# Changing a minibinder against a Burkholderia head-tail connector protein

The target is a head-tail connector protein from Burkholderia, possibly just one domain of it: MRDERAGIVIDLTRAKLQCRVDGDEEDALIEGYIGAARIGVEKYLKRKLYDTPEALAAADDPSGLVVDDAHEHAMLLLIGEWYAHRESSGPATGELPHAVTWLISSDRFYTV

The starting design is a 75-residue minibinder: HSESDLEILNEPMENFNFFSDQLYKKLKENPDISKDEIKKEMKKLFKNYDEDMMEHMFKYIDNVYKKKEKKKKSQ

A model of the two together, with the target as the first chain:
């Protein structure tokens, strides 16, 4: 996969630390939230995130971004909040930290 | 920051949770269903999901089946 190259990515270990999970019983669930977080951030930004400058250059995507620390922290906050509330709030409820939009709104495209 | 912005950020999680609930419901109804068959059924139920979301959901099914196979071997 493309992840053999240098770059900053949300991997399962980082997500499990965010969620304070030690075992592997919920690895599939947490990987589900990792992908959902990237998709949600990309939809919010109206831009695709690329793991490395090389990946962005190869894609030739004029609206693309290389993922940075702020994007990663936003994704980790989403993952942690979704995991913490997955059983206690019932379906379709989750309160996002306002910090998520504070971290990434400046990168947002406004196209209709 | 508008309320619709928070909905955009949460929507993939809500879709994933609903997908996961439906997946486990089908597994409970037919525990021996094959990975290929359940992917077909889930694709029919969620044909309005965009391509990125469906690709992610198929990876999730793969991971659920890896866990099922691991349990069978340890029993």
């Amino acid at each position: 996969m493309r992840d053999e190259r240098a770059g900053i990515v949300i991997d399962l270990t980082r997500a499990k630390l965010q969620c304070r999970v030690d075992g592997d019983e919920e690895d599939a669930l947490i990987e589900g939230y990792i992908g959902a977080a990237r998709i949600g951030v990309e939809k919010y930004l109206k831009r695709k995130l690329y793991d490395t400058p090389e990946a962005l250059a190869a894609a030739d995507d004029p609206s693309g971004l290389v993922v940075d620390d702020a994007h990663e922290h936003a994704m980790l906050l989403l993952i942690g909040e979704w995991y913490a509330h997955r059983e206690s709030s019932g379906p379709a409820t989750g309160e996002l930290p306002h910090a998520v939009t504070w971290l990434i709104s400046s990168d947002r495209f406004y196209t209709v | 920051h508008s309320e619709s912005d928070l909905e955009i950020l949460n929507e993939p999680m809500e879709n994933f949770n609903f997908f996961s609930d439906q997946l486990y419901k089908k597994l409970k109804e037919n525990p021996d269903i094959s990975k290929d068959e359940i992917k077909k059924e889930m694709k029919k139920l969620f044909k309005n999901y965009d391509e990125d979301m469906m690709e992610h959901m198929f990876k999730y099914i793969d991971n659920v089946y890896k866990k099922k196979e691991k349990k069978k071997k340890s029993q």

The binder's first helix lies along a largely nonpolar, helical face of the target that includes Tyr33, Ala36, Tyr44, Leu78, Trp82 and Val100. Its third helix runs past the target's Gly35, Gly32 and Ala28 toward the acidic Asp24 and Glu25.

All structures and binding effects described here are computer predictions, not laboratory measurements. Each trial makes one change to the template, meaning the best design so far, and is compared with it.

## Trial 1: lysine 70 to leucine

The binder's Lys70, in the third helix, forms a salt bridge with the target's Asp24. What happens when uncharged leucine replaces it?

Result: Predicted binding is about the same, so the template stays. Leucine finds no lasting contact, which suggests the bridge contributes little.

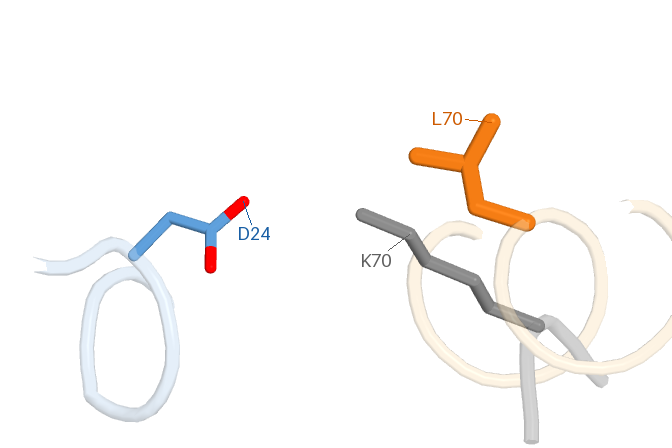
Lysine 70 to leucine near Asp24, with the old side chain gray, the new one orange and target residues blue. Here and below, any dashes link polar atoms that lie close in one sampled model; the text follows the consensus of the predictions, so the two can differ.

## Trial 2: lysine 67 to arginine

The binder's Lys67 rests against the target's Glu25, forming a salt bridge and a hydrogen bond to its backbone. How does another positive residue compare?

Result: No real difference is predicted, and lysine stays. Arginine makes the same kinds of bonds with the target's Asp24, apparently an even trade.

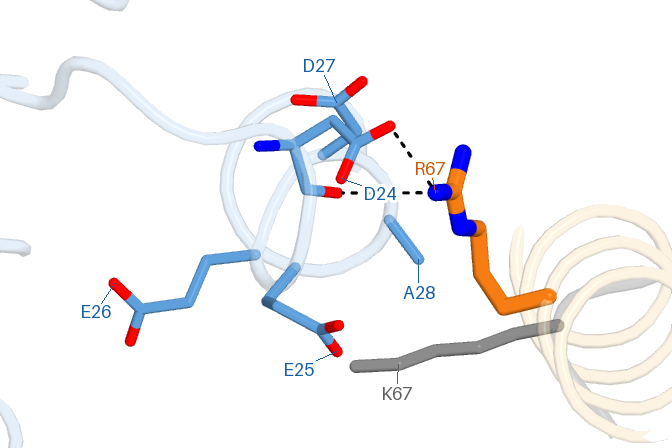
Lysine 67 to arginine beside the target's Asp24 through Ala28.

## Trial 3: valine 64 to isoleucine

The binder's Val64 only grazes the target's Ala28. What does one more carbon do?

Result: The change is expected to hurt and is dropped. Isoleucine has no stable target contact, and the binder's Phe16, Asn63 and Lys67 lose packing against the target's Leu29, Ala28 and Glu25, respectively. The extra bulk may nudge the helices out of position.

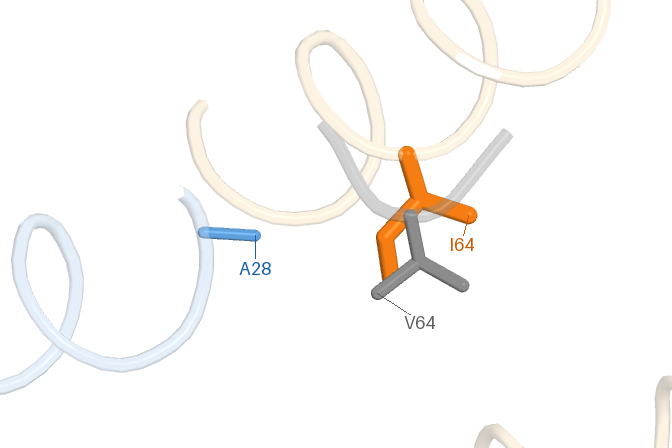
Valine 64 to isoleucine near the target's Ala28.

## Trial 4: lysine 67 to phenylalanine

The template's Lys67 both packs and bonds with the target's Glu25. How does an aromatic ring fare there?

Result: This is a predicted loss, so lysine remains. Phenylalanine still leans on Glu25 but forms neither bond, and the binder's Lys70 loses its bridge to the target's Asp24. A large nonpolar ring probably suits this acidic patch poorly.

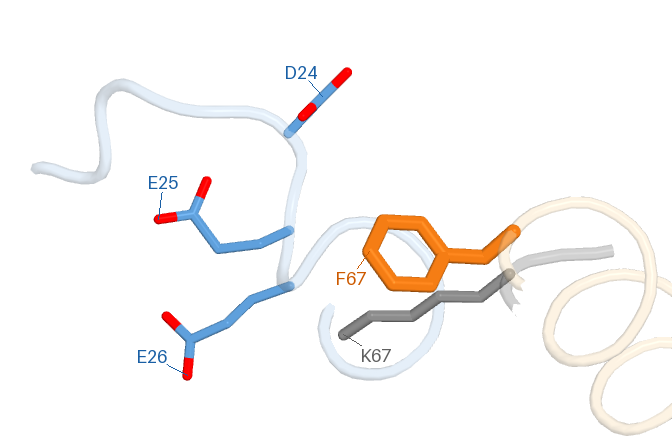
Lysine 67 to phenylalanine beside the target's Asp24, Glu25 and Glu26.

## Trial 5: glutamate 14 to arginine

The binder's Glu14, in the first helix, sits against the target's Ala92. Does reversing its charge matter?

Result: Predicted binding holds level, and the template stands. Arginine just brushes the target's Pro91. Neither residue has a charged partner here, which may explain the indifference.

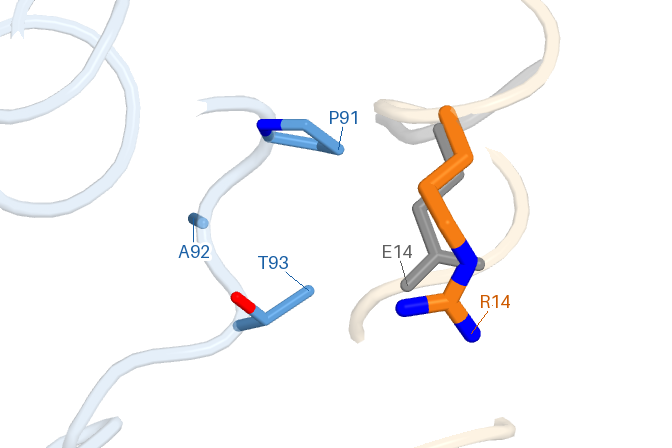
Glutamate 14 to arginine near the target's Pro91, Ala92 and Thr93.

## Trial 6: leucine 9 to alanine

The binder's Leu9 nestles among the target's Val41, Tyr44, Leu78, Leu96 and Val100. What follows from trimming it to a methyl group?

Result: A large loss is predicted, and leucine stays. Alanine only skims the target's Gly40, Tyr44, Trp82 and Leu96, while the binder's Ile8, Asn63 and Lys67 also lose contacts. The hydrophobic pocket is probably left underfilled, loosening the wider interface.

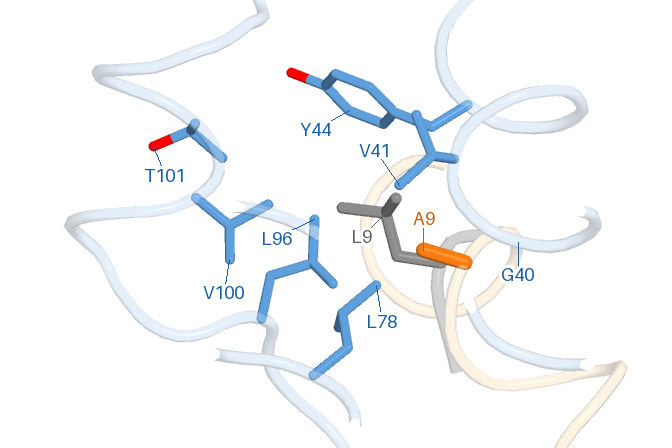
Leucine 9 to alanine among the target's Val41, Tyr44, Leu78, Leu96 and Val100.

## Trial 7: leucine 9 to asparagine

The binder's Leu9 fills the pocket around the target's Val41, Tyr44 and Leu78. Can a polar side chain of similar shape take its place?

Result: The change is expected to hurt badly and is discarded. No reliable bound arrangement emerges, so new contacts cannot be read. Burying an amide likely costs it hydrogen bonds to water that the pocket cannot replace.

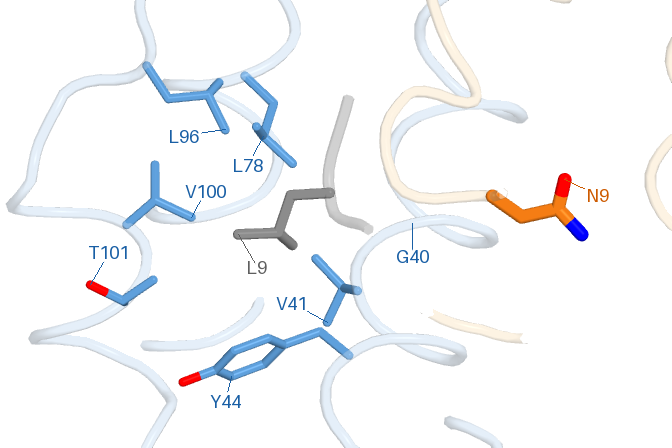
Leucine 9 to asparagine, laid onto the template's pose, near the target's Val41, Tyr44, Leu78 and Val100.

## Trial 8: lysine 67 to aspartate

The binder's Lys67 still holds its salt bridge and backbone hydrogen bond with the target's Glu25. What does a short, negative side chain do instead?

Result: This is a predicted gain, and the Asp67 design becomes the template. Aspartate gives up Glu25 and only lightly meets the target's Ala28. The contacts do not explain the gain, especially so near an acidic patch, but lysine's bonds appear dispensable.

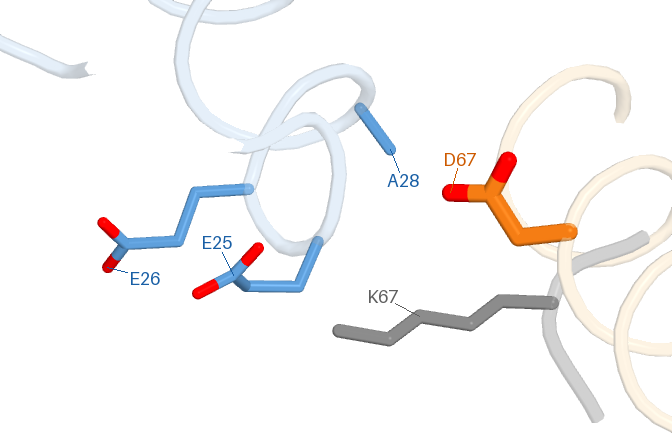
Lysine 67 to aspartate near the target's Glu25, Glu26 and Ala28.

## Trial 9: lysine 59 to glutamate

The binder's Lys59, also in the third helix, has no persistent target contact. How does a charge reversal play out here?

Result: The prediction is essentially unchanged, so Lys59 stays. Glutamate likewise stays clear of the target. The binder's Asn10 gains packing with the target's Trp82, and its Met13 with the target's Ala36 and Ala37, to no evident benefit.

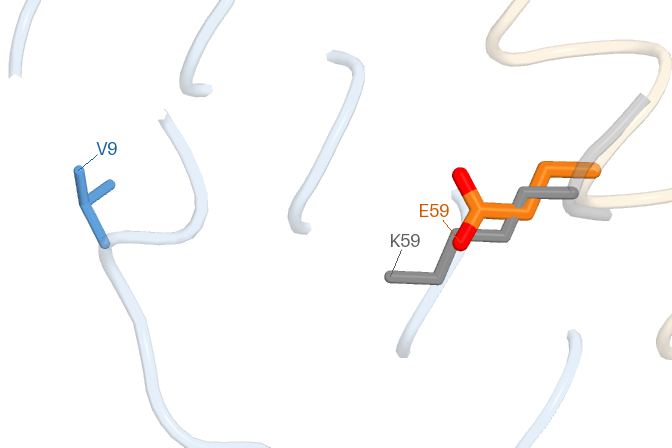
Lysine 59 to glutamate, shown with the target's Val9.

## Trial 10: phenylalanine 16 to arginine

The ring of the binder's Phe16 lies over the target's Leu29, Gly32 and Tyr33. Can a long, charged side chain serve there?

Result: The predicted loss is large, and Phe16 is retained. The modelled complex is too uncertain to assign contacts. Glycine leaves a flat spot that a ring can cover, whereas arginine probably brings an unpaired charge onto it.

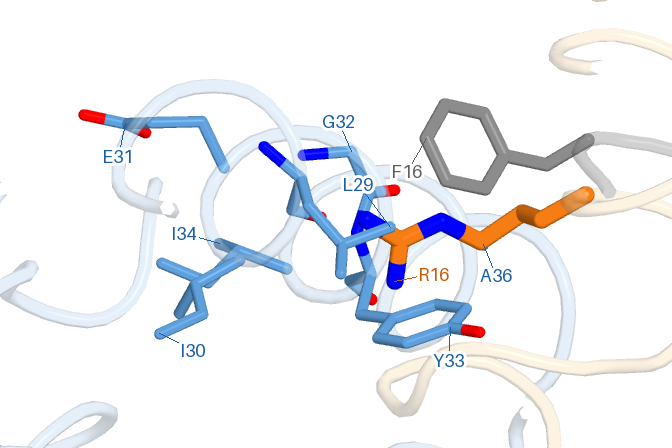
Phenylalanine 16 to arginine, laid onto the template's pose, near the target's Leu29, Gly32 and Tyr33.

## Trial 11: leucine 6 to phenylalanine

In the current template, the binder's Leu6 rests on the target's Pro97. What does a larger hydrophobic residue bring?

Result: Neither gain nor loss is predicted, and leucine stays. The ring reaches the target's Glu95, Leu96, His98 and Thr101. Elsewhere, the binder's Glu55 gains a salt bridge to the target's Arg2, while its His56 leaves the target's Ile39. There seems to be room for bulk but no reward for it.

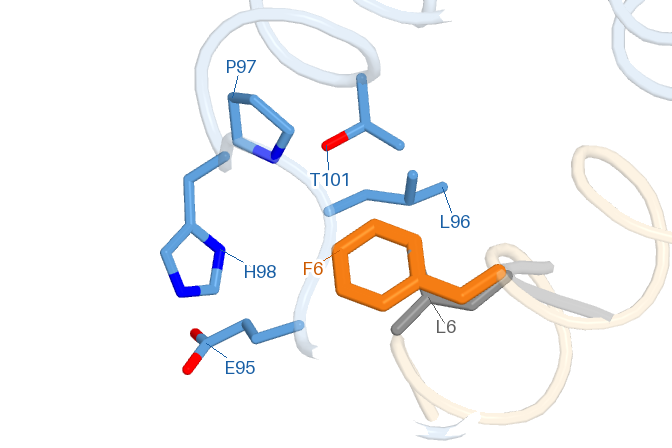
Leucine 6 to phenylalanine beside the target's Glu95, Leu96, Pro97, His98 and Thr101.

## Trial 12: proline 12 to glutamate

The binder's Pro12, within the first helix, fits against the target's Ala36, Ile39 and Gly40. How does glutamate compare, with the target's Lys43 nearby?

Result: The change is expected to hurt greatly and is dropped. Glutamate keeps those contacts and adds packing and a salt bridge with Lys43, so contacts alone do not explain the loss. Its charge may be costly to bury, or proline may give the helix a useful shape.

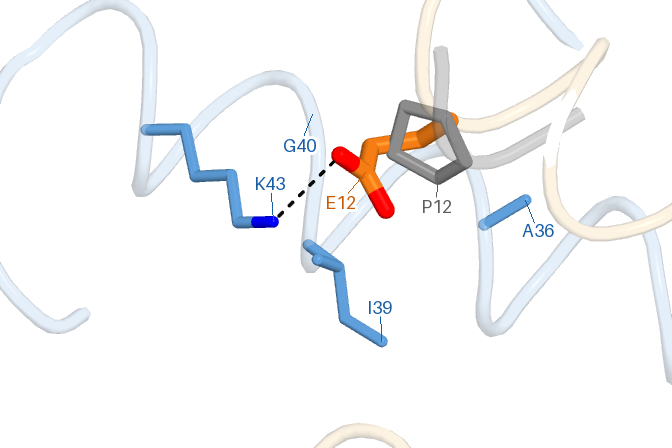
Proline 12 to glutamate beside the target's Ala36, Ile39, Gly40 and Lys43.

## Trial 13: tyrosine 60 to arginine

The binder's Tyr60, in the third helix, covers the target's Ala28. What happens when arginine replaces the ring?

Result: A large predicted loss leaves Tyr60 in place. Arginine hydrogen-bonds to the backbone of Ala28, but neither it nor the binder's Asn63 packs against that residue. The bond seems a poor substitute for nonpolar cover.

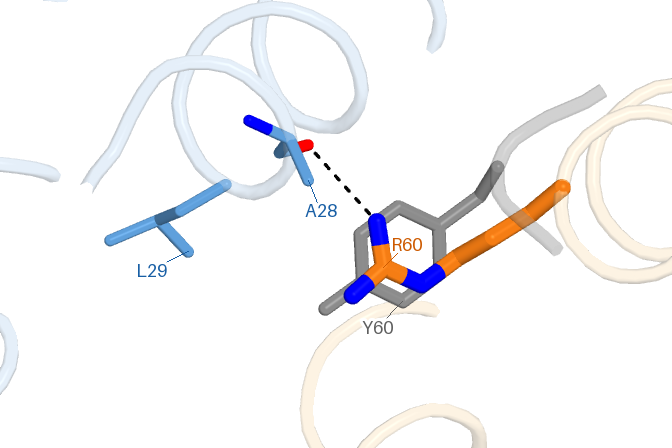
Tyrosine 60 to arginine near the target's Ala28 and Leu29.

## Trial 14: asparagine 17 to histidine

The binder's Asn17, in the first helix, hydrogen-bonds to the target's Tyr33. How does a polar ring do in its place?

Result: The change is expected to help, and His17 joins Asp67 in the template. Histidine keeps the hydrogen bond and also packs against Tyr33, a plausible source of the gain. Farther away, the binder's His1 now hydrogen-bonds to the target's Thr101 and Trp102 and rests on Thr101.

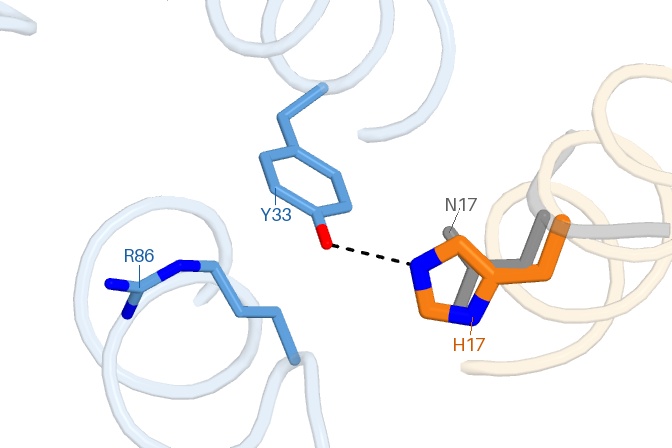
Asparagine 17 to histidine near the target's Tyr33 and Arg86.

## Trial 15: leucine 9 to glutamine

The binder's Leu9 now touches the target's Val41, Tyr44, Leu78 and Val100. What about an amide with a longer reach than asparagine?

Result: Another large loss is predicted, and leucine stays. Again, no dependable binding pose appears. Together with alanine and asparagine, this suggests the pocket needs both bulk and nonpolar character.

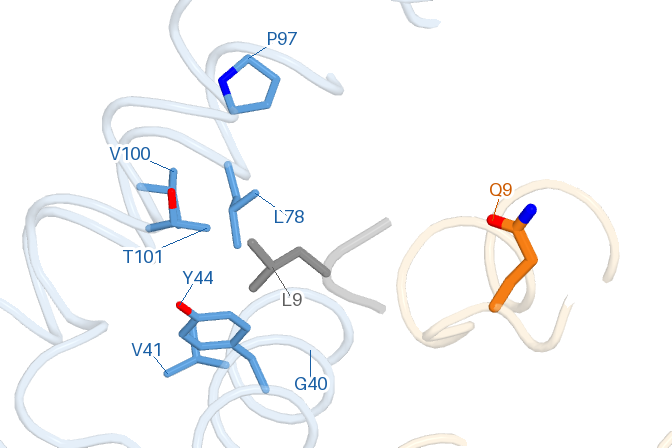
Leucine 9 to glutamine, laid onto the template's pose, near the target's Val41, Tyr44, Leu78 and Val100.

## Trial 16: leucine 6 to glutamate

The binder's Leu6 now lies against the target's Pro97 and His98. How does this position respond to a negative charge?

Result: The change is expected to hurt severely and is set aside. Glutamate holds no contact, and the binder shifts. Its Met53 gains packing with the target's Ile39, but its His1 loses the target's Thr101 and Trp102. Since phenylalanine is tolerated, hydrophobic character probably matters more here than exact shape.

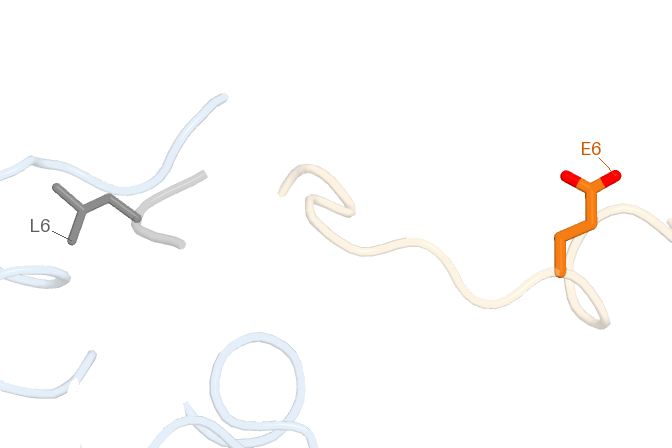
Leucine 6 to glutamate, with the old binder laid onto the new pose and no target residue close enough to draw.

## Trial 17: asparagine 63 to arginine

The binder's Asn63 touches the target's Ala28, close to the target's Asp27 and Glu31. What does a positive charge do here?

Result: Predicted binding stays about even, so Asn63 remains. Arginine packs against all three and forms salt bridges with both acids. The binder's Asn10 gains packing with the target's Leu96 and its Asp52 a bridge to the target's Lys48, but its His1 lets go of the target's Thr101 and Trp102. These shifts may cancel, or exposed bridges may add little.

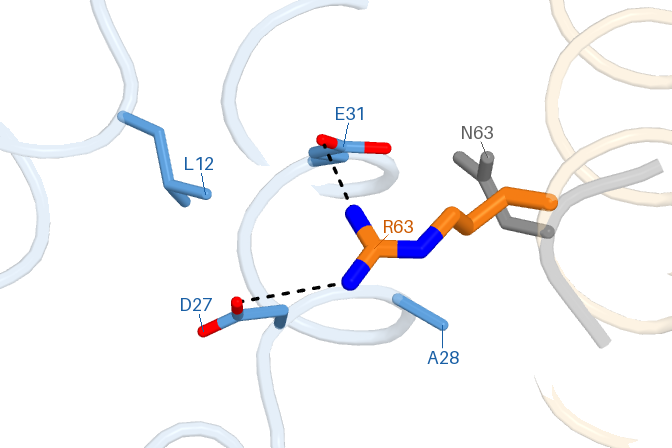
Asparagine 63 to arginine near the target's Asp27, Ala28 and Glu31.

## Trial 18: methionine 53 to valine

The binder's Met53, in the third helix, makes only glancing contact with the target's Ile39. How does a shorter, branched side chain fare?

Result: A loss is predicted, and methionine stays. Valine packs against Ile39, and the binder's Asn10 and Asp52 make the same gains as in trial 17. However, the binder's Leu9 loses the target's Val41, and its His1 loses the target's Trp102. Valine is less suited to helices and may unsettle how the binder sits.

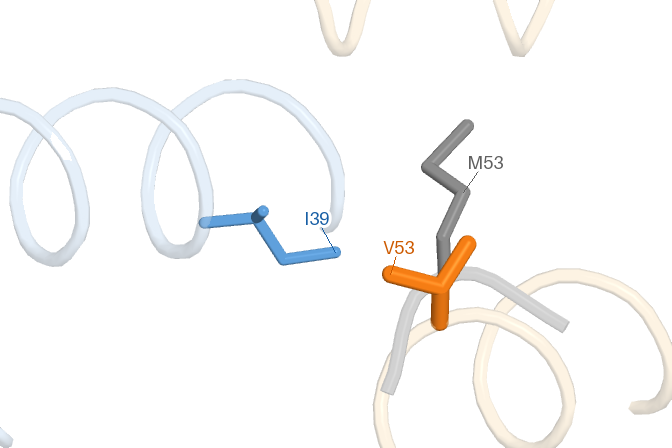
Methionine 53 to valine beside the target's Ile39.

## The final design

The best design carries lysine 67 to aspartate and asparagine 17 to histidine. Together they give a large predicted gain over the start, with a confidently modelled interface.

Its sequence is: HSESDLEILNEPMENFHFFSDQLYKKLKENPDISKDEIKKEMKKLFKNYDEDMMEHMFKYIDNVYKDKEKKKKSQ

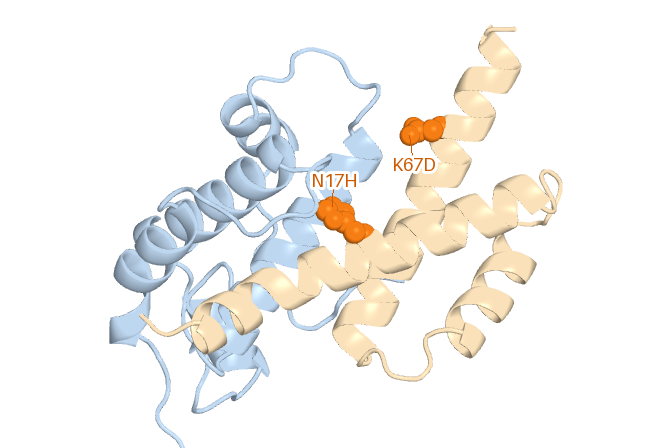
The final complex, with the target pale blue, the binder pale orange and the side chains that differ from the start as orange spheres.

## What this target wants from a binder

The predictions favor a largely nonpolar face on the binder's first helix. That means leucine at position 9 for the pocket formed by the target's Val41, Tyr44, Leu78 and Val100, and a sizeable hydrophobic residue at 6, by the target's Pro97 and His98. Proline is favored at 12, against the target's Ala36, Ile39 and Gly40, and phenylalanine at 16, over the target's Leu29, Gly32 and Tyr33. At 17, histidine offers Tyr33 both a hydrogen bond and packing.

On the binder's third helix, the predictions favor Tyr60 over the target's Ala28, along with Met53 and Val64. Aspartate does best of the residues tried at 67, for reasons that remain unclear. Binder positions 14, 59, 63 and 70 each tolerate the change tried.

The models argue against shrinking Leu9 or making it polar, putting a charge at binder position 6, 12, 16 or 60, and using valine at 53, isoleucine at 64 or phenylalanine at 67. Added salt bridges bring no predicted gain in these trials, so preserving the nonpolar fit comes first.